Student: The target is stage III sporulation protein D from Bacillota: MKEQPNKRAVMLGQYIIEHKATVRAAAGKFGISKSTVHKDVSERLKMIAPQLYEQVKEILEINKQERHIRGGLATKRKYQILRNK

The starting nanobody is: EVQLVESGGRLVRTGGSLRLSCAASGDTDSILIVGWFRQAPGKEREVVAEILVEGDWTWHADFVKGRFTISRDNAKNTVYLQMNSLKPEDTAVYYCAALALTPSGGLTYHWGQGTQVTVSS

Folding the sequences together gives this model.
Amino acid sequence: MKEQPNKRAVMLGQYIIEHKATVRAAAGKFGISKSTVHKDVSERLKMIAPQLYEQVKEILEINKQERHIRGGLATKRKYQILRNK
Amino acid sequence: EVQLVESGGRLVRTGGSLRLSCAASGDTDSILIVGWFRQAPGKEREVVAEILVEGDWTWHADFVKGRFTISRDNAKNTVYLQMNSLKPEDTAVYYCAALALTPSGGLTYHWGQGTQVTVSS
């Protein structure tokens, strides 16, 4: 009703790639729940635009590693991974 | 409705370059992604490159990476495929295709008629 889920999934994918955004940041930007973002960029986007999906998946995996570093596990991997990308 | 017209296919020598164009008309606001596909005789159609209509994302198949570049000109509603270092294996009909929203919120592909690229030895 509110928005076209297929278009939203593509726009979420583009936003995540452009801004290196987390699921939380994308959810806030688009005014939707984190679970909706996750479904859109994992299940829906994979079916719609597989090549876009793979790049989004890579960004989100890098972001997941950053959260573990901030969660008290001290490591220099964050800087090496980001600089190598 | 979305309509796509390809142009620029012709005979070129191995090592040559060629630029294909795909002009979109009609309900172009519904288009999310434009891609170039190709089909050689006796082979299945394969995706060559894709571009988001809005944003900065592009993708190229490994077999053309470094040789082909997809781009767009939003003012002309046109997507391009710059093809460099052409090989006989690149001989195919090249199709432009647009993934677009339908009025019901679904998705459909719109295809051009294709443009023949022939690369001679």
């Amino acid at each position: 009703m509110k928005e076209q889920p297929n278009k939203r999934a593509v726009m979420l994918g583009q936003y995540i790639i452009e801004h290196k955004a987390t699921v939380r940041a994308a959810a806030g930007k688009f005014g939707i729940s984190k679970s909706t973002v996750h479904k859109d960029v994992s299940e829906r986007l994979k079916m719609i635009a597989p090549q876009l999906y793979e790049q989004v998946k890579e960004i989100l995996e890098i972001n997941k590693q950053e959260r573990h570093i901030r969660g008290g596990l001290a490591t220099k991997r964050k800087y090496q991974i980001l600089r190598n990308k | 409705e979305v309509q796509l017209v390809e142009s620029g296919g012709r005979l070129v020598r191995t090592g040559g370059s060629l630029r294909l164009s795909c002009a979109a008309s009609g309900d172009t606001d519904s288009i999310l992604i434009v891609g170039w596909f190709r089909q050689a005789p006796g082979k299945e159609r394969e995706v060559v490159a894709e571009i988001l209509v809005e944003g900065d994302w592009t993708w190229h198949a490994d077999f053309v990476k470094g040789r082909f570049t997809i781009s767009r000109d939003n003012a002309k509603n046109t997507v391009y495929l710059q093809m460099n270092s052409l090989k006989p294996e690149d001989t195919a009909v090249y199709y432009c295709a647009a993934l677009a929203l339908t009025p019901s919120g679904g998705l459909t592909y719109h295809w051009g008629q294709g443009t023949q690229v022939t690369v001679s030895s």

Tutor: Every structure and effect on binding here is a model's prediction, with nothing measured.

Student: The first trial changes binder tryptophan 59 to threonine and leucine 107 to tyrosine, numbering sequentially. Trp59 rests on target Gln51, and Leu107 on target Asn6 and Ile48. True or false: these edits cost binding.

Tutor: True, the predicted loss is large. No reliable bound arrangement emerges, and either edit could be responsible.

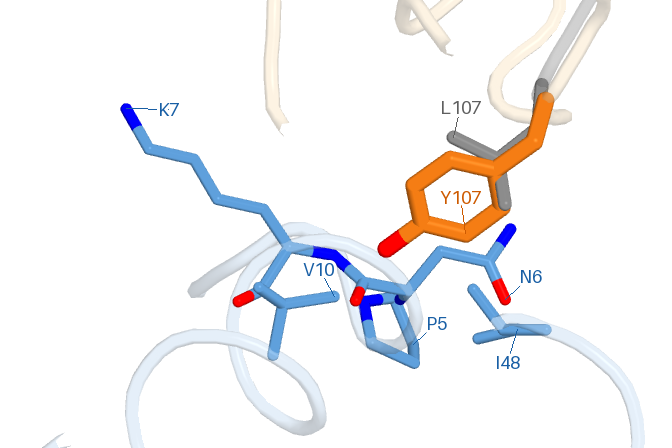
Leucine 107 to tyrosine is overlaid on the parent's pose, old side chain gray and new orange, with target residues including Asn6 and Ile48 in blue. Here and below, any dashes link polar atoms that lie close in one sampled model; the description keeps to bonds found in a majority of the models.

Student: Binder Trp57 touches target Ile17, Gln51 and Leu52 and hydrogen-bonds to Gln55. Does tryptophan 57 to arginine bind tighter or looser than the parent?

Tutor: Much looser, by prediction, with no dependable placement. A long, charged side chain probably suits this partly hydrophobic patch poorly.

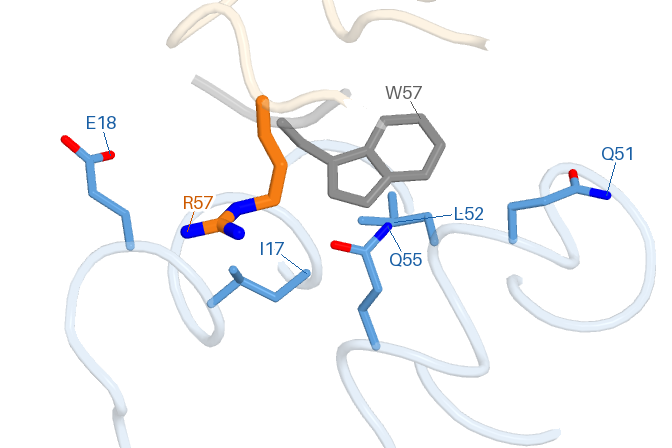
Tryptophan 57 to arginine appears beside target Ile17, Gln51, Leu52 and Gln55.

Student: Binder Leu52 lies against target Gln14. Is the design improved by leucine 52 to valine?

Tutor: It appears so, with a large predicted gain, and this becomes the parent. Val52 still meets Gln14, while binder Glu54 gains a salt bridge to target Lys7 and a backbone hydrogen bond to Gln14. Binder Leu32 reaches target Asn6, though Trp57 leaves target Ile17 and Leu101 leaves target Lys7. The shorter side chain may let its loop, CDR2, settle better.

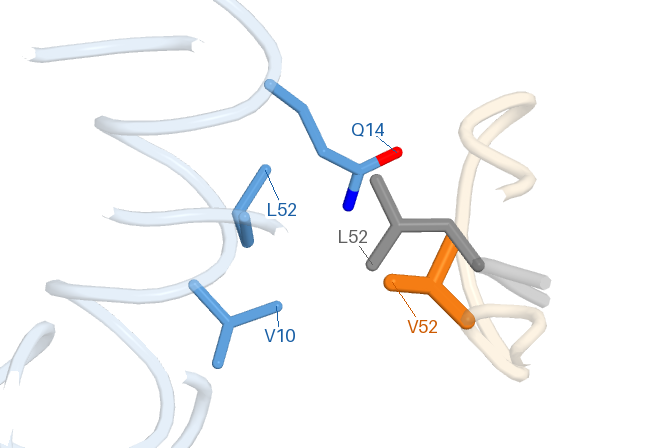
Leucine 52 to valine is shown with target Val10, Gln14 and Leu52.

Student: Binder Trp57 now touches target Gln14, Gln51 and Leu52, with hydrogen bonds to Gln14 and Gln55. What's the likely effect of tryptophan 57 to leucine?

Tutor: A large predicted loss. Leucine touches target Gln14 and Ile17 but makes neither hydrogen bond, and binder Glu54 and Asp56 also lose polar contacts. Its shape may displace the loop.

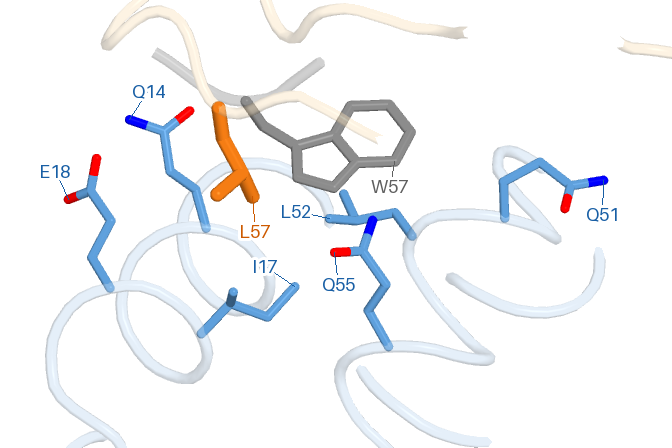
Tryptophan 57 to leucine sits among target Gln14, Ile17, Gln51 and Gln55.

Student: Binder Ile33 grazes target Val10 and Ala49, and Gly55 grazes target Gln14. Is isoleucine 33 to tyrosine with glycine 55 to leucine enhancing, neutral or detrimental?

Tutor: Strongly detrimental in the model, which finds no convincing fit. Both edits add bulk where room may be scarce, but their effects can't be separated.

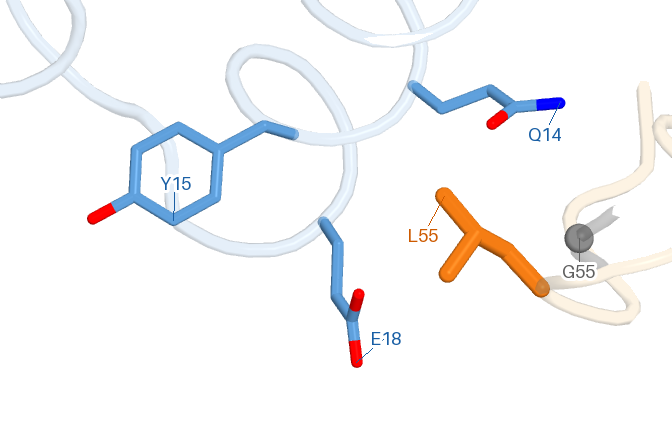
Glycine 55 to leucine is drawn with target Gln14, Tyr15 and Glu18.

Student: In CDR1, Leu32 leans on target Asn6 and Lys7. True or false: leucine 32 to threonine costs binding.

Tutor: True, predicted binding falls sharply, and the binder's placement becomes uncertain. Short, polar threonine probably can't cover the hydrocarbon stem of Lys7 as leucine does.

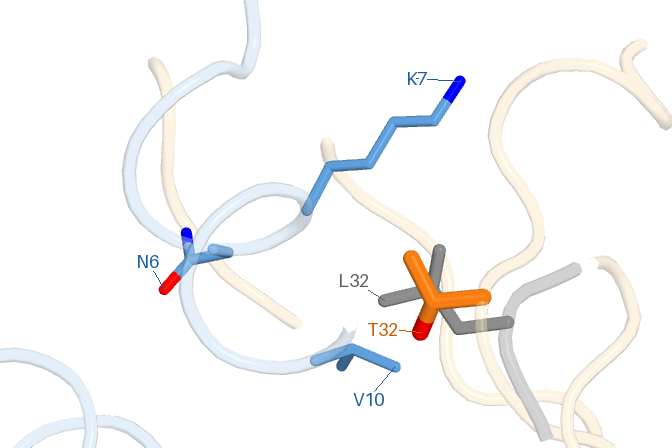
Leucine 32 to threonine appears near target Asn6, Lys7 and Val10.

Student: Given binder Ile33's light touch on target Val10 and Ala49, is isoleucine 33 to valine tighter or looser?

Tutor: Looser, the model predicts. Valine only brushes target Ile48 and Ala49. Binder Val52 gains target Val10, but Leu107 loses target Ile48, so removing one methyl group may shift how neighboring loops sit.

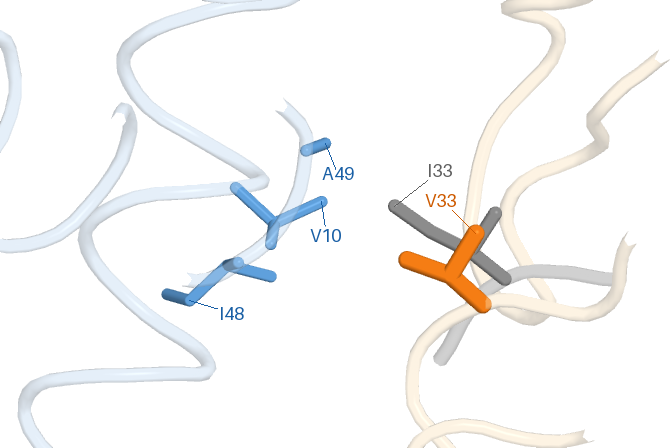
Isoleucine 33 to valine is shown with target Val10, Ile48 and Ala49.

Student: Is the binder improved by tryptophan 57 to methionine, replacing the residue that meets target Gln14, Gln51, Leu52 and Gln55?

Tutor: It appears not; predicted binding worsens greatly. No trustworthy pose remains to explain it, but hydrophobicity alone seems insufficient here.

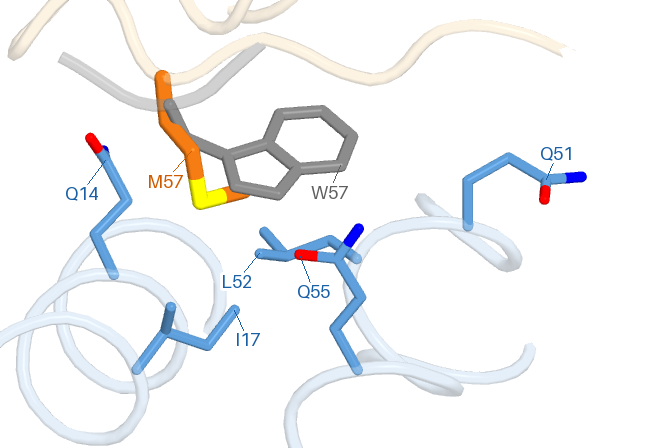
Tryptophan 57 to methionine is overlaid on the parent's pose near target Gln14, Gln51 and Leu52.

Student: Binder Glu54 pairs with target Lys7, lies on Met11 and makes a backbone hydrogen bond to Gln14. What's the likely effect of glutamate 54 to aspartate?

Tutor: A loss in predicted binding. Aspartate keeps the backbone bond but loses both the salt bridge and the Met11 contact. The charge is unchanged, so shorter reach or less nonpolar surface may be the cause.

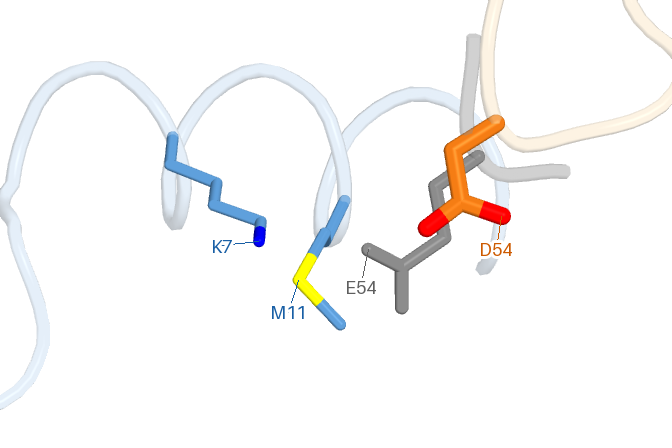
Glutamate 54 to aspartate sits beside target Lys7 and Met11.

Student: Binder Val52 touches target Gln14, and binder Asp56 makes a backbone hydrogen bond to it. How would you classify valine 52 to asparagine with aspartate 56 to serine?

Tutor: As strongly detrimental to predicted affinity, with no clear binding mode. A polar group at position 52 may disturb packing, although the serine could contribute.

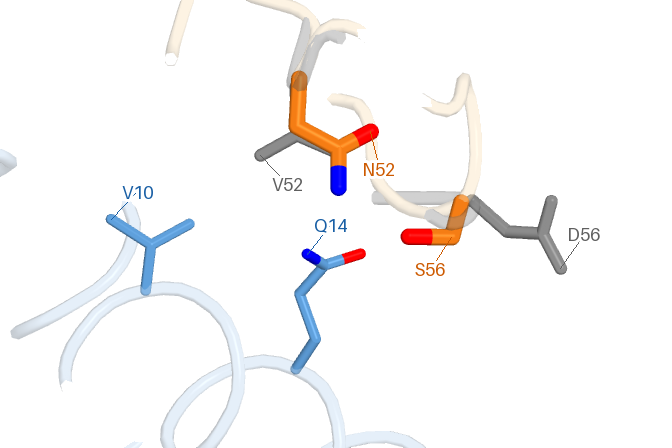
Valine 52 to asparagine and aspartate 56 to serine are overlaid on the parent's pose near target Val10 and Gln14.

Student: Binder Gly55 only skims target Gln14. True or false: glycine 55 to alanine costs binding.

Tutor: True, and heavily, according to the model, which can't place this variant reliably. The loop may need a backbone shape that glycine adopts easily, or lack room for even a methyl group. Either fits the earlier variant carrying leucine here.

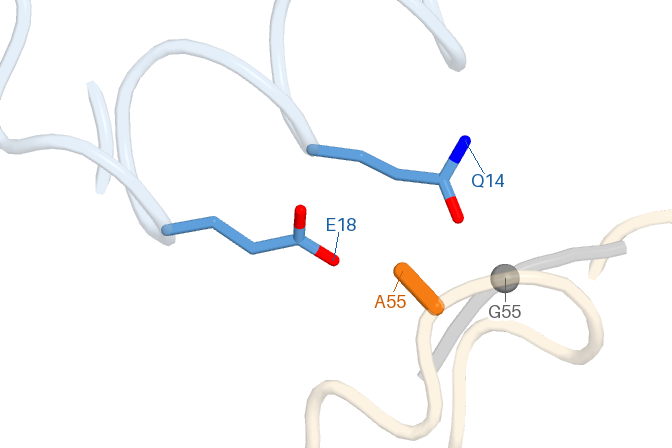
Glycine 55 to alanine appears with target Gln14 and Glu18.

Student: Binder Leu32 touches target Asn6 and Lys7, and binder Trp59 touches target Gln51. Is leucine 32 to arginine with tryptophan 59 to valine tighter or looser than the parent?

Tutor: Far looser, by prediction, and how it sits on the target is unclear. Arginine may be repelled by target Lys7, and valine covers less surface than tryptophan, but neither edit is isolated.

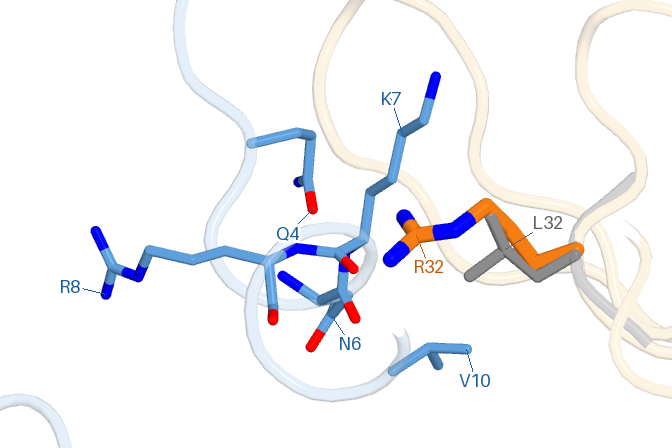
Leucine 32 to arginine is overlaid on the parent's pose near target Asn6, Lys7 and Arg8.

Student: Binder Trp57 still spans target Gln14, Gln51, Leu52 and Gln55. Is the binder improved by tryptophan 57 to valine?

Tutor: It appears so; predicted binding is tighter, and the parent now carries both Val52 and Val57. Valine touches target Gln14 and Ile17 as leucine does, but keeps the backbone hydrogen bond to Gln14. Binder Ile33, Glu50 and Val52 gain packing on target Val10, Gln51 and Leu52 respectively, though binder Glu54 and Asp56 lose their backbone bonds to Gln14. Compact and branched near the backbone, valine may support the loop in a way that arginine, leucine and methionine don't.

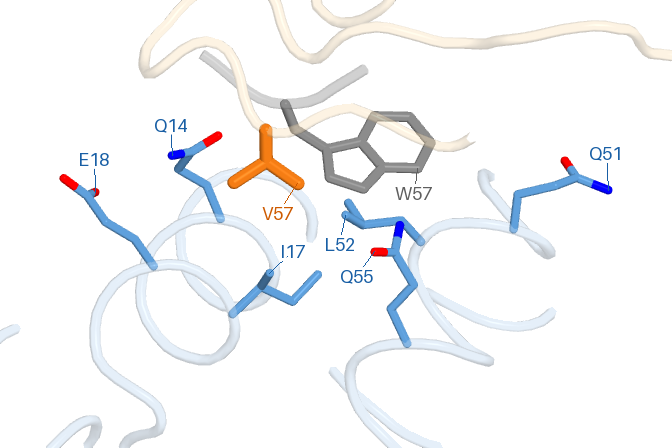
Tryptophan 57 to valine is shown with target Gln14, Ile17, Gln51 and Leu52.

Student: Binder Leu32 now rests on target Lys7, and Asp56 grazes target Gln14. What's the likely effect of leucine 32 to methionine with aspartate 56 to tyrosine?

Tutor: A predicted loss. Methionine touches target Lys7 and Val10, while tyrosine finds no lasting partner. These contacts don't explain the decline.

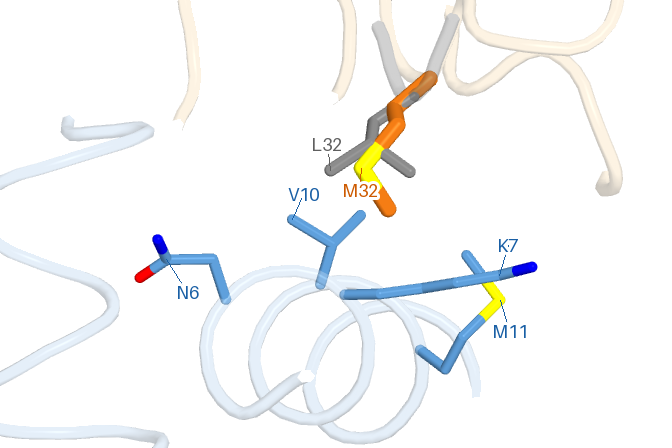
Leucine 32 to methionine appears beside target Lys7 and Val10.

Student: Binder Asp56 brushes target Gln14, and Leu107 meets target Asn6 and Ile48. Is aspartate 56 to glycine with leucine 107 to valine enhancing, neutral or detrimental?

Tutor: Enhancing in the model, and both edits join the parent. Gly56 makes a backbone hydrogen bond to target Gln14, Val107 keeps leucine's partners, and binder Leu99 gains target Ile48. Smaller residues may allow a closer fit, though neither earns the credit alone.

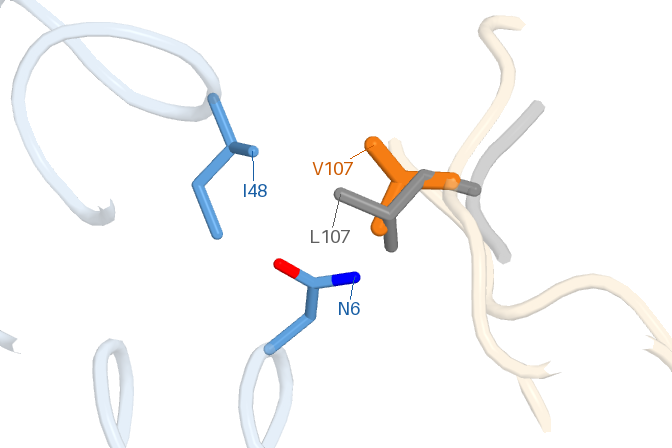
Leucine 107 to valine is drawn with target Asn6 and Ile48.

Student: Binder Glu50 lies against target Gln51. True or false: glutamate 50 to leucine costs binding.

Tutor: False; predicted binding is about the same, and the parent stays. Leucine also touches Gln51, suggesting that this contact needs no charge.

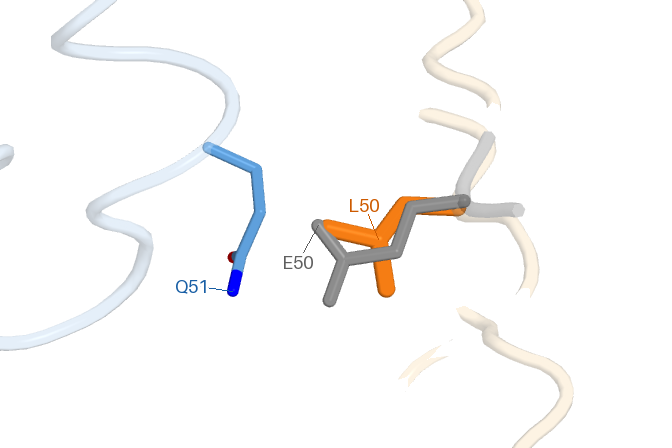
Glutamate 50 to leucine sits beside target Gln51.

Student: Binder Leu32 covers target Lys7 and Val10, and binder Leu101 also meets Lys7. Is leucine 32 to proline with leucine 101 to phenylalanine tighter or looser?

Tutor: Looser, by prediction. Proline keeps only target Val10, and phenylalanine touches target Asn6 and Lys7. Binder Leu99 loses target Ile48, and Val107 loses target Asn6. Proline may reshape CDR1, or the phenylalanine ring may crowd CDR3.

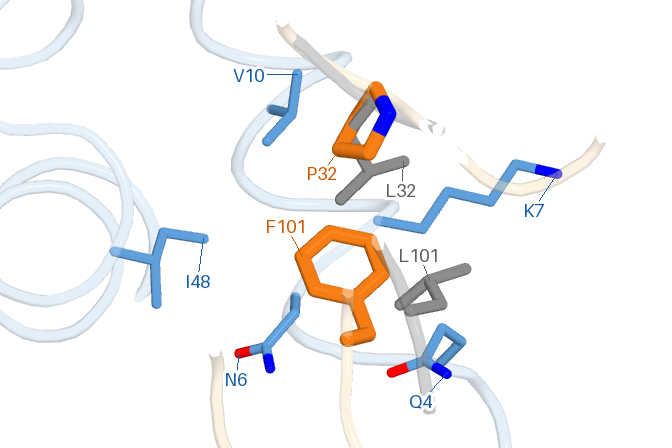
Leucine 32 to proline and leucine 101 to phenylalanine appear with target Asn6, Lys7 and Val10.

Student: Binder Glu54 pairs with target Lys7 and touches Met11. Is the design improved by glutamate 54 to valine?

Tutor: It appears not; predicted binding hardly changes, so Glu54 stays. Valine loses the salt bridge but keeps Met11. Aspartate, on an earlier parent, loses both and fares worse, so the nonpolar contact may matter more.

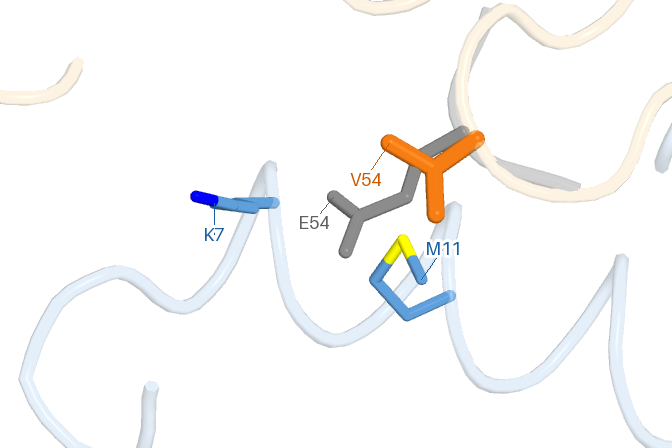
Glutamate 54 to valine is shown with target Lys7 and Met11.

Student: Which design is best overall?

Tutor: The one carrying Val52, Gly56, Val57 and Val107, predicted to bind far better than the start: EVQLVESGGRLVRTGGSLRLSCAASGDTDSILIVGWFRQAPGKEREVVAEIVVEGGVTWHADFVKGRFTISRDNAKNTVYLQMNSLKPEDTAVYYCAALALTPSGGVTYHWGQGTQVTVSS

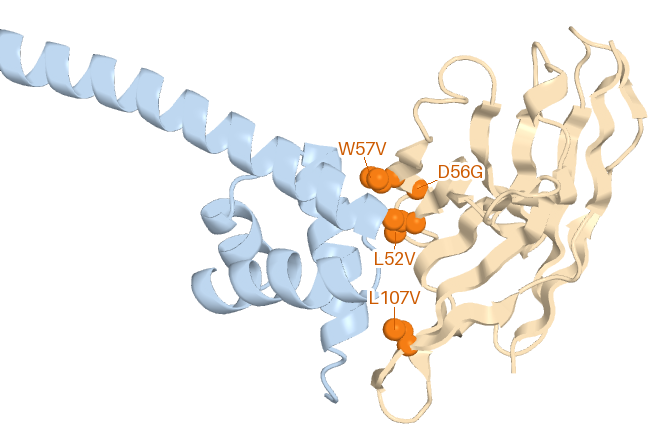
The final complex shows the target in pale blue and the binder in pale orange, with side chains that differ from the start as orange spheres.

Student: What does this target want from a binder?

Tutor: The predictions favor a compact CDR2 around target Gln14, with valines at 52 and 57 for packing and glycines at 55 and 56 for backbone hydrogen bonds. Position 54 seems to need contact with target Met11, and position 50 accepts glutamate or leucine. Hydrophobic binder residues complete the interface: Leu32, Ile33 and Leu101 around target Lys7 and Val10, Leu99 and Val107 on target Ile48, and Trp59 on target Gln51 and Gln55. The predictions disfavor threonine at 32, valine at 33, aspartate at 54, even alanine at 55, and arginine, leucine or methionine at 57.